The target was the UPF0235 protein SAMN02745702_02688 from Desulfovibrionaceae, possibly a single domain of it. Its binding site lay almost entirely on β-strands.

Target sequence: MPLPEYAKQHDSEHWTLDVWVQPGAKKSQVEGLHDGCLKIRLMAPAVENKANKALVAFIAKELSLKKNKVQIFRGEKNRRKTVMVEAGAEPSWPV

The binder was a nanobody of 113 residues, with this starting sequence: QVQLQESGGGLVQAGGSLRLSCAASGNAFSDDIMGWYRQAPGKEREFVAAISYGGNTRYADSVKGRFTISRDNAKNTVYLQMNSLKPEDTAVYYCASLLSGYWGQGTQVTVSS

Folding the sequences together gives this model.
């Protein structure tokens, strides 16, 4: 099956996701696509470390992965981020 | 145009060390995730290590504790320090820019018993 626009596979166990993050939401949820990124609203304050921790936890839960398999690799200080995930099989992509 | 050029490969005895370098030109290095892969004869290419522009790293389980990836952003260069080498580390090692998808030509590492 083709990968969604926001995802790339690098090898049998590694993918990256481009995400667009909007902090300060009342509920964390996937909100579809934004400019080719997976748009995510986060229930977290607009404070860099807390938002980044919440993002990692949210993605880990959405993809049924342990938190240590999910890492922000690019854009730590930006709304647009690249997240690397390690998994034994292709994740179930939210959209 | 992006070019990645590996160096530092060679023949080394088991237990020895080597340091691989990957020089990037063009915009391969700009804020990209840089990585090392390897391919032994008759096997699929496998992940070794990756490093973000900000210095976050990830390693294959088979090399954790023995290999260290690093980068010098001012020199557009990525390194792989390989310690405690084993015959099973014998492979062609490739540098890659993961998001932009460019690959080097590879450098041979041969570990004799």
């Amino acid at each position: 099956m083709p990968l969604p626009e926001y995802a790339k596979q690098h090898d049998s166990e590694h993918w990256t996701l481009d995400v667009w993050v909007q902090p300060g939401a009342k509920k964390s949820q996937v909100e579809g696509l934004h400019d080719g990124c997976l748009k995510i609203r986060l229930m977290a304050p607009a404070v860099e470390n807390k938002a980044n921790k919440a993002l990692v936890a949210f993605i880990a839960k959405e993809l049924s992965l342990k938190k240590n398999k999910v890492q922000i690799f690019r854009g730590e200080k930006n709304r647009r981020k690249t997240v690397m995930v390690e998994a034994g099989a292709e994740p179930s992509w939210p959209v | 145009q992006v070019q990645l050029q590996e160096s530092g490969g060679g023949l080394v005895q088991a237990g020895g060390s080597l340091r691989l370098s990957c020089a990037a030109s063009g915009n391969a290095f700009s804020d990209d995730i840089m990585g090392w892969y390897r391919q032994a004869p008759g096997k699929e290419r496998e992940f070794v290590a990756a490093i973000s522009y900000g210095g976050n790293t990830r390693y294959a389980d088979s090399v954790k504790g023995r290999f260290t990836i690093s980068r010098d952003n001012a020199k557009n260069t990525v390194y792989l320090q390989m310690n405690s080498l084993k015959p099973e580390d014998t492979a062609v090692y490739y540098c890659a820019s993961l998001l932009s998808g460019y690959w080097g030509q590879g450098t041979q590492v041969t570990v004799s018993s």

Residues are numbered sequentially along each chain, not by an antibody scheme. The target's site combined hydrophobic Phe73 and Met84 with polar and charged residues, including Lys8, His10, Asp11, His14, Gln71, Arg74, Glu76 and Glu86. The nanobody engaged it with all three complementarity-determining loops (CDR1 to CDR3) and with framework residues Tyr37 and Phe47. All structures and binding outcomes here are computed predictions, with no experimental measurements behind them. Each step tested a mutation on the running best, initially the starting design.

## Step 1: I33F

The CDR1 mutation I33F made predicted binding much weaker. Ile33 had rested against the target's Phe73, whereas the phenylalanine variant could not be placed reliably on the target. The ring may have been too large for the space, and isoleucine was kept.

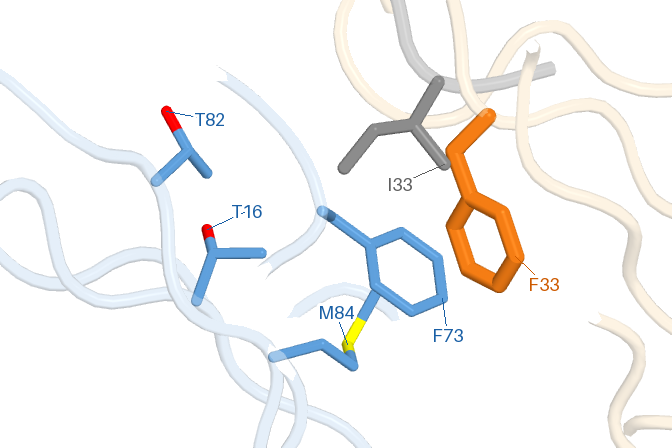
I33F, with the old side chain in gray, the new one in orange, and target residues Thr16, Phe73, Thr82 and Met84 in blue. Only one of the repeated predictions is pictured each time, with dashes for its possible hydrogen bonds; only those that persist from model to model count as bonds in the text.

## Step 2: R58L

In CDR2, R58L had a positive predicted effect and gave a new running best. Arg58 had formed a salt bridge with target Glu86 and a hydrogen bond to the backbone of target Asn68. Leucine only grazed the target, around Phe73 and Met84. Elsewhere, binder Asn56 gained packing against Phe73, while binder Asp31 lost its backbone hydrogen bond to target Arg74. These exchanges did not clearly explain the gain.

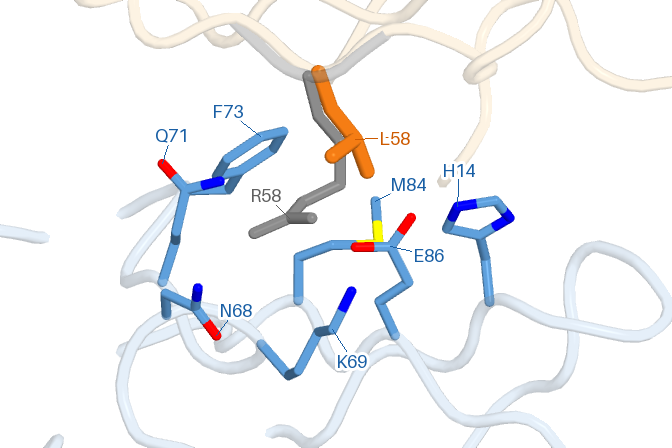
R58L beside target residues Asn68, Gln71, Phe73, Met84 and Glu86.

## Step 3: I33Y

With I33Y in CDR1, the predicted effect was strongly negative. Ile33 by now lay against both Phe73 and Met84 of the target, and tyrosine left no dependable model of the complex. As with phenylalanine, excess bulk was a plausible cause, and the mutation was dropped.

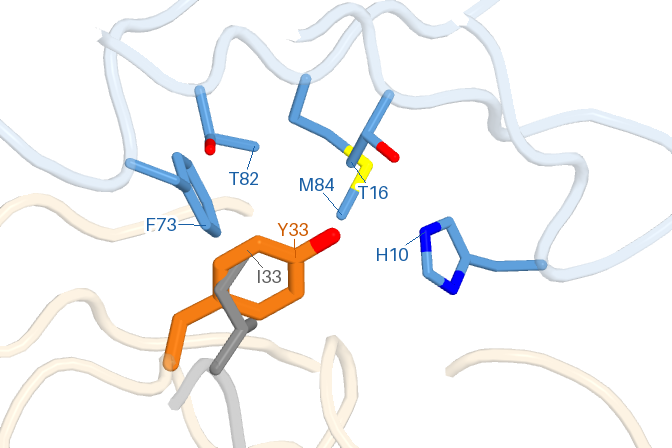
I33Y among target residues His10, Thr16, Phe73, Thr82 and Met84.

## Step 4: A50P

Predicted binding was far weaker after A50P in CDR2, so it was discarded. Alanine had only brushed target Phe73, while proline packed against Phe73 and Met84. However, binder Ile33 lost Met84, and binder Tyr37 lost its hydrogen bond and packing with target Asp11, although binder Phe47 picked up both partners. Proline restricts the backbone and lacks an amide hydrogen, so it may have distorted the local structure.

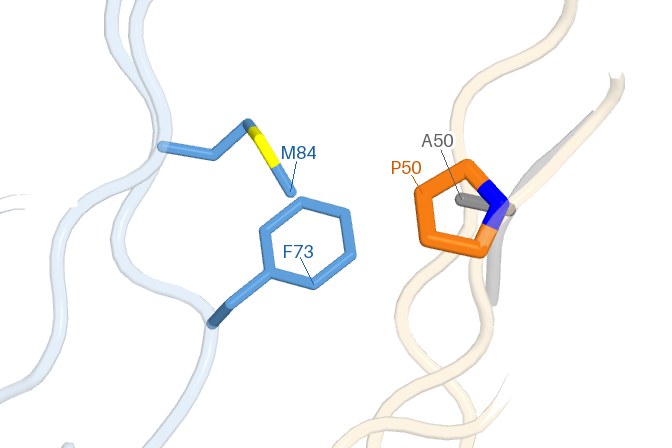
A50P next to target residues Phe73 and Met84.

## Step 5: A50L

At the same position, A50L strengthened predicted binding and was carried forward with R58L. Where alanine had scarcely reached the target, leucine settled against its His14 and Met84. The longer hydrophobic side chain probably filled unused space without the backbone constraints of proline.

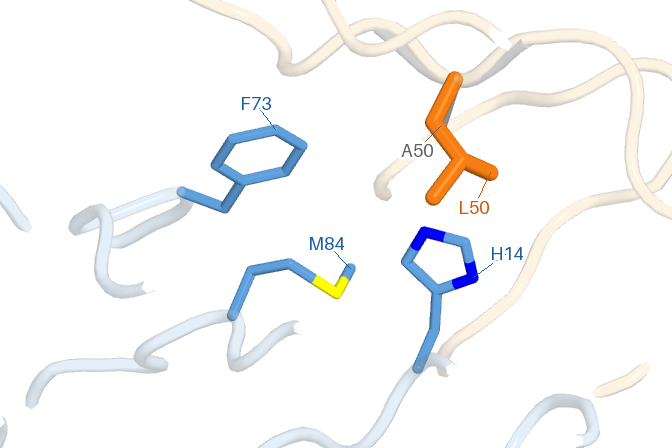
A50L with target residues His14, Phe73 and Met84.

## Step 6: S52G

The CDR2 mutation S52G had a large positive predicted effect and joined the running best. Serine had packed against target Phe73, which glycine hardly touched, but the neighbouring binder residue Tyr53 gained a backbone-to-backbone hydrogen bond with Phe73. Removing the side chain probably let the loop approach or bend enough to pair with the target strand.

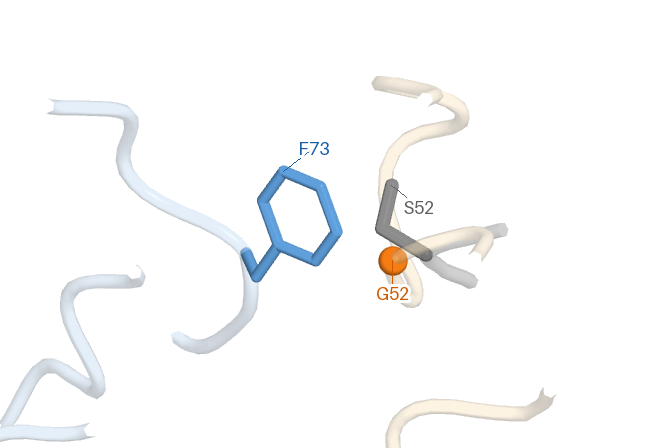
S52G beside target residue Phe73.

## Step 7: I33W

Placing tryptophan in CDR1 with I33W weakened predicted binding greatly, and Ile33 stayed. On the target, tryptophan kept Phe73, exchanged Met84 for Gln71, and hydrogen-bonded to the Phe73 backbone. The nanobody shifted, gaining contacts that included a salt bridge from its Asp32 to target Arg74, but its Leu50 lost target His14 and Met84. The large ring apparently displaced a better overall fit.

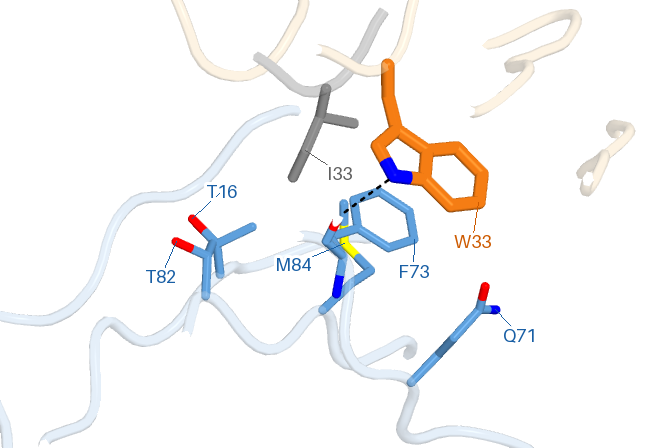
I33W among target residues Thr16, Gln71, Phe73, Thr82 and Met84.

## Step 8: L58R

The CDR2 reversion L58R left predicted binding about the same, so leucine was retained. Leu58 now packed against target Phe73 and Glu86. Arginine restored the Glu86 salt bridge and the bond to the Asn68 backbone and engaged target Gln71, but it also approached the like charge of target Lys69. Gains and costs may have cancelled. The contrast with step 2 suggested that preferences here depended on the surrounding mutations.

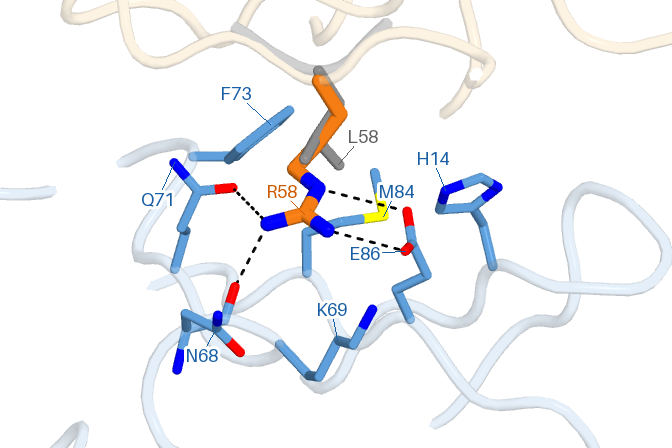
L58R with target residues Asn68, Lys69, Gln71, Phe73 and Glu86.

## Step 9: G52I

The predicted effect of G52I in CDR2 was sharply negative. Glycine had made only glancing contact with target Phe73, and with isoleucine no trustworthy binding arrangement emerged. A branched side chain probably obstructed the close approach of the two backbones. Glycine was kept.

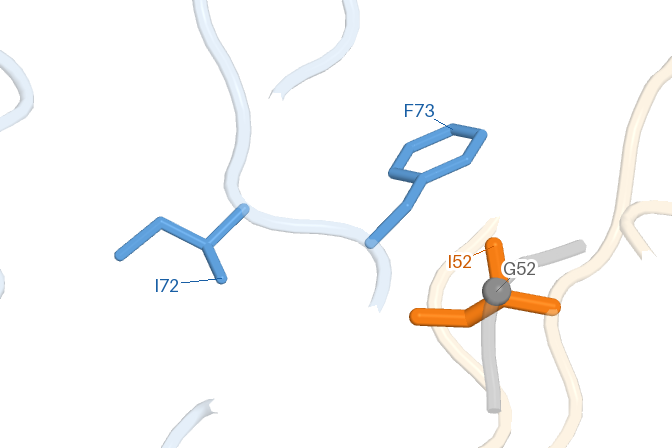
G52I near target residues Ile72 and Phe73.

## Step 10: L98M

In CDR3, L98M had an essentially neutral predicted effect and was not adopted. Both side chains lay against target His10, and the Met98 backbone added hydrogen bonds to target Lys8 and His10. Those bonds brought no evident benefit, and either hydrophobic residue seemed adequate for the packing.

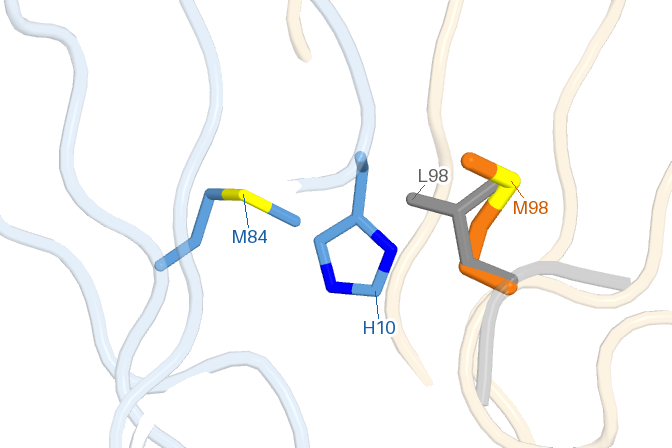
L98M with target residues His10 and Met84.

## Step 11: D31W

Predicted binding became weaker with D31W in CDR1. Asp31 had packed against target Arg74 and formed a salt bridge with it, whereas tryptophan offered only a hydrogen bond from its backbone. The loss of charge pairing was the likely cost, and aspartate remained.

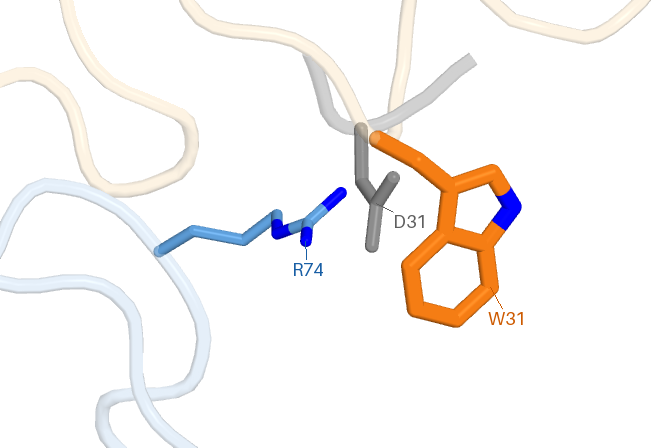
D31W beside target residue Arg74.

## Step 12: N56D

The CDR2 mutation N56D had a large negative predicted effect and was rejected. Asn56 had hydrogen-bonded to the backbone of target Ile72 while resting on Phe73. Aspartate kept the packing but lost the bond, and it placed a negative charge near target Glu76. Although similar in shape to asparagine, aspartate cannot donate a hydrogen bond from its charged side chain, so both the missing donor and repulsion may have contributed.

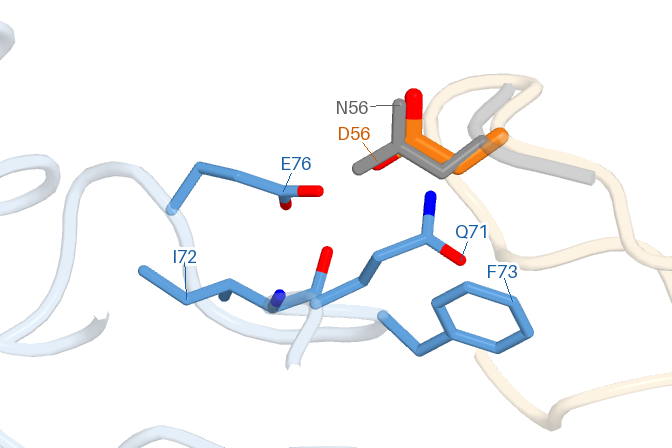
N56D among target residues Gln71, Ile72, Phe73 and Glu76.

## Step 13: N56Y

With N56Y at the same position, predicted binding was again much weaker, and asparagine stayed. Tyrosine also preserved contact with target Phe73 while losing the bond to the Ile72 backbone. Because tyrosine is uncharged, the two results together pointed to that hydrogen bond as the common requirement.

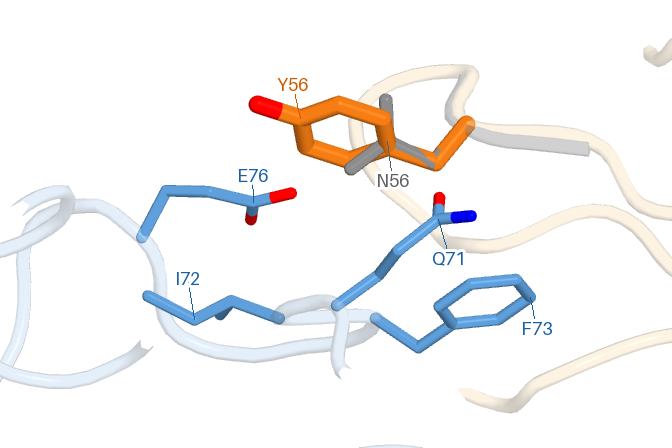
N56Y among target residues Gln71, Ile72, Phe73 and Glu76.

## Step 14: L99I

The CDR3 mutation L99I made little difference to predicted binding. Leucine had packed against target Thr16, Arg74 and Thr82. Isoleucine kept only Arg74 of these, along with the backbone hydrogen bond to target Lys8. The threonine contacts therefore appeared dispensable, but without a gain Leu99 remained.

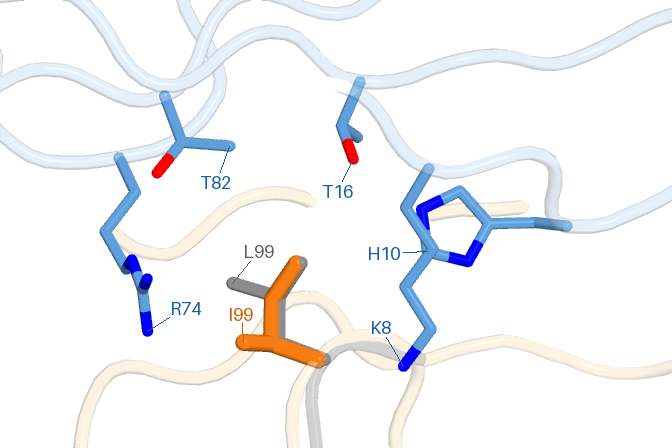
L99I with target residues Lys8, Thr16, Arg74 and Thr82.

## Step 15: G52N

Introducing G52N into CDR2 produced far weaker predicted binding, so glycine was retained. Asparagine packed against target Phe73 and hydrogen-bonded to its backbone, offering more direct contact than glycine. Yet binder Asp31, Ile33 and Leu50 lost their packing against target Arg74, Met84 and His14, respectively. Making room for this side chain seemed to loosen the wider interface.

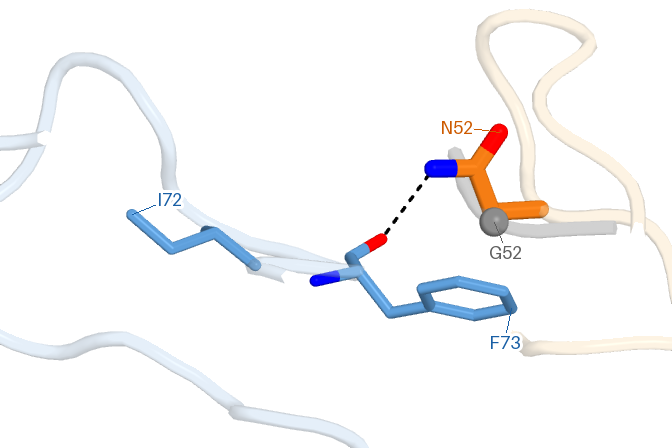
G52N near target residues Ile72 and Phe73.

## Step 16: L50Y

Predicted binding was roughly unchanged by L50Y in CDR2, and leucine stayed. Tyrosine preserved the packing against target His14 and Met84 and added a hydrogen bond to target Asp11. Among other rearrangements, binder Tyr37 gave up Asp11 for the backbone of target His10, and binder Ile33 lost Met84. The position apparently accepted a ring by trading some contacts for others.

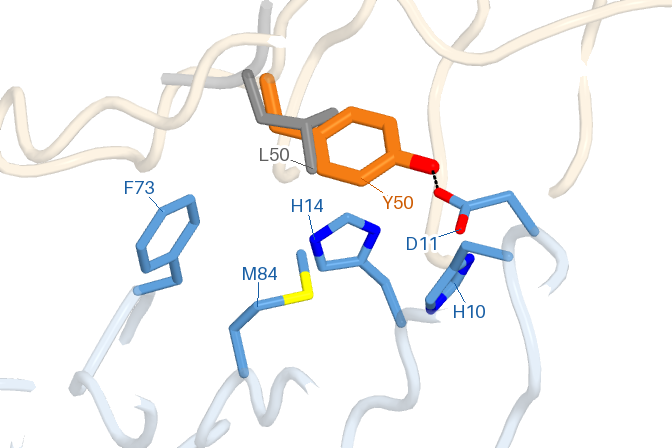
L50Y among target residues His10, Asp11, His14, Phe73 and Met84.

## Step 17: G52M

For G52M in CDR2, the predicted effect was strongly negative, and the mutation was set aside. Glycine had sat lightly against target Phe73, but the methionine variant yielded no reliable complex. Branched, polar and flexible replacements had now all fared poorly, which suggested a lack of room for a side chain.

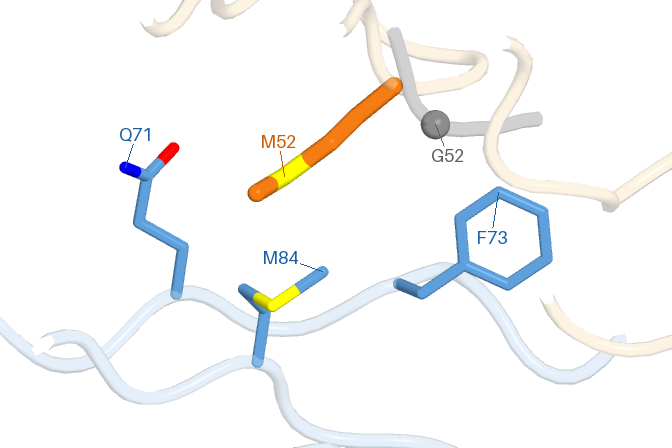
G52M with target residues Gln71, Phe73 and Met84.

## Step 18: T57K

The CDR2 mutation T57K had no appreciable predicted effect and was not kept. Threonine and lysine alike only skimmed target Gln71 and Phe73. The side chain probably faced mostly toward solvent, where added length and charge mattered little.

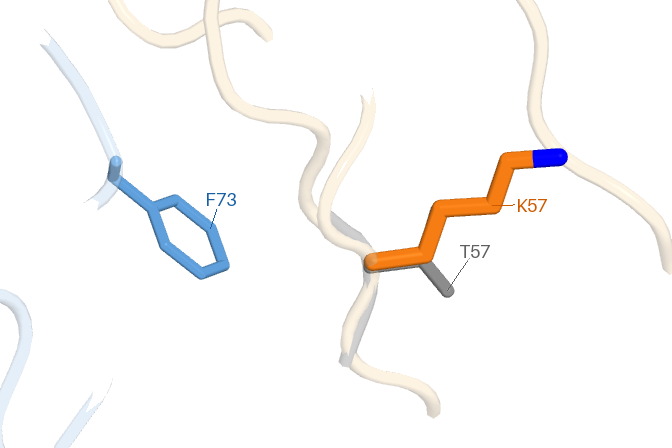
T57K beside target residue Phe73.

## Step 19: L58V

After L58V in CDR2, predicted binding stayed about level, and leucine was retained. Valine packed against the same target residues, Phe73 and Glu86. The backbone of binder Thr57 gained a hydrogen bond to target Gln71, while binder Leu99 lost its bond to target Lys8 and its packing against Thr16. The smaller side chain seemed sufficient, with the distant changes perhaps offsetting each other.

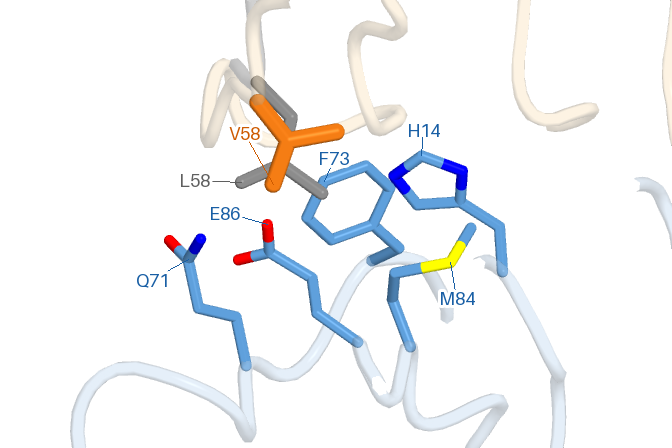
L58V among target residues His14, Gln71, Phe73, Met84 and Glu86.

## The final design

The overall best design was A50L/S52G/R58L, with all its mutations in CDR2. Its predicted binding was much stronger than that of the starting nanobody, and its interface was modelled with confidence.

Final sequence: QVQLQESGGGLVQAGGSLRLSCAASGNAFSDDIMGWYRQAPGKEREFVALIGYGGNTLYADSVKGRFTISRDNAKNTVYLQMNSLKPEDTAVYYCASLLSGYWGQGTQVTVSS

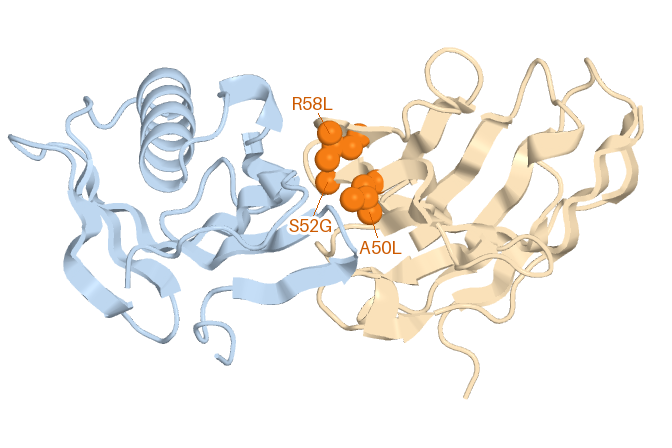
The whole final complex, with the target in pale blue, the binder in pale orange, and the side chains that differ from the start as orange spheres.

## What the target wanted from a binder

The predictions favored a close backbone approach to target Phe73, surrounded by hydrophobic packing. On the binder, this meant glycine at 52, which apparently let Tyr53 pair with the target backbone, and isoleucine at 33 against target Phe73 and Met84. Leucine or tyrosine at 50 covered target His14 and Met84. The preferred polar residues were Asn56, bonded to the backbone of target Ile72, and Asp31, paired with target Arg74.

Binder position 58 accepted leucine, valine or arginine once the other mutations were present, while 57 tolerated lysine and 98 and 99 tolerated conservative hydrophobic changes. Framework Tyr37 and Phe47 contacted target Asp11 and His14 but were never varied.

The predictions disfavored aromatic rings at binder position 33, proline at 50, every side chain tried at 52, aspartate or tyrosine at 56, and tryptophan in place of the acid at 31. They favored added contacts only where the fit of the rest of the interface was largely preserved.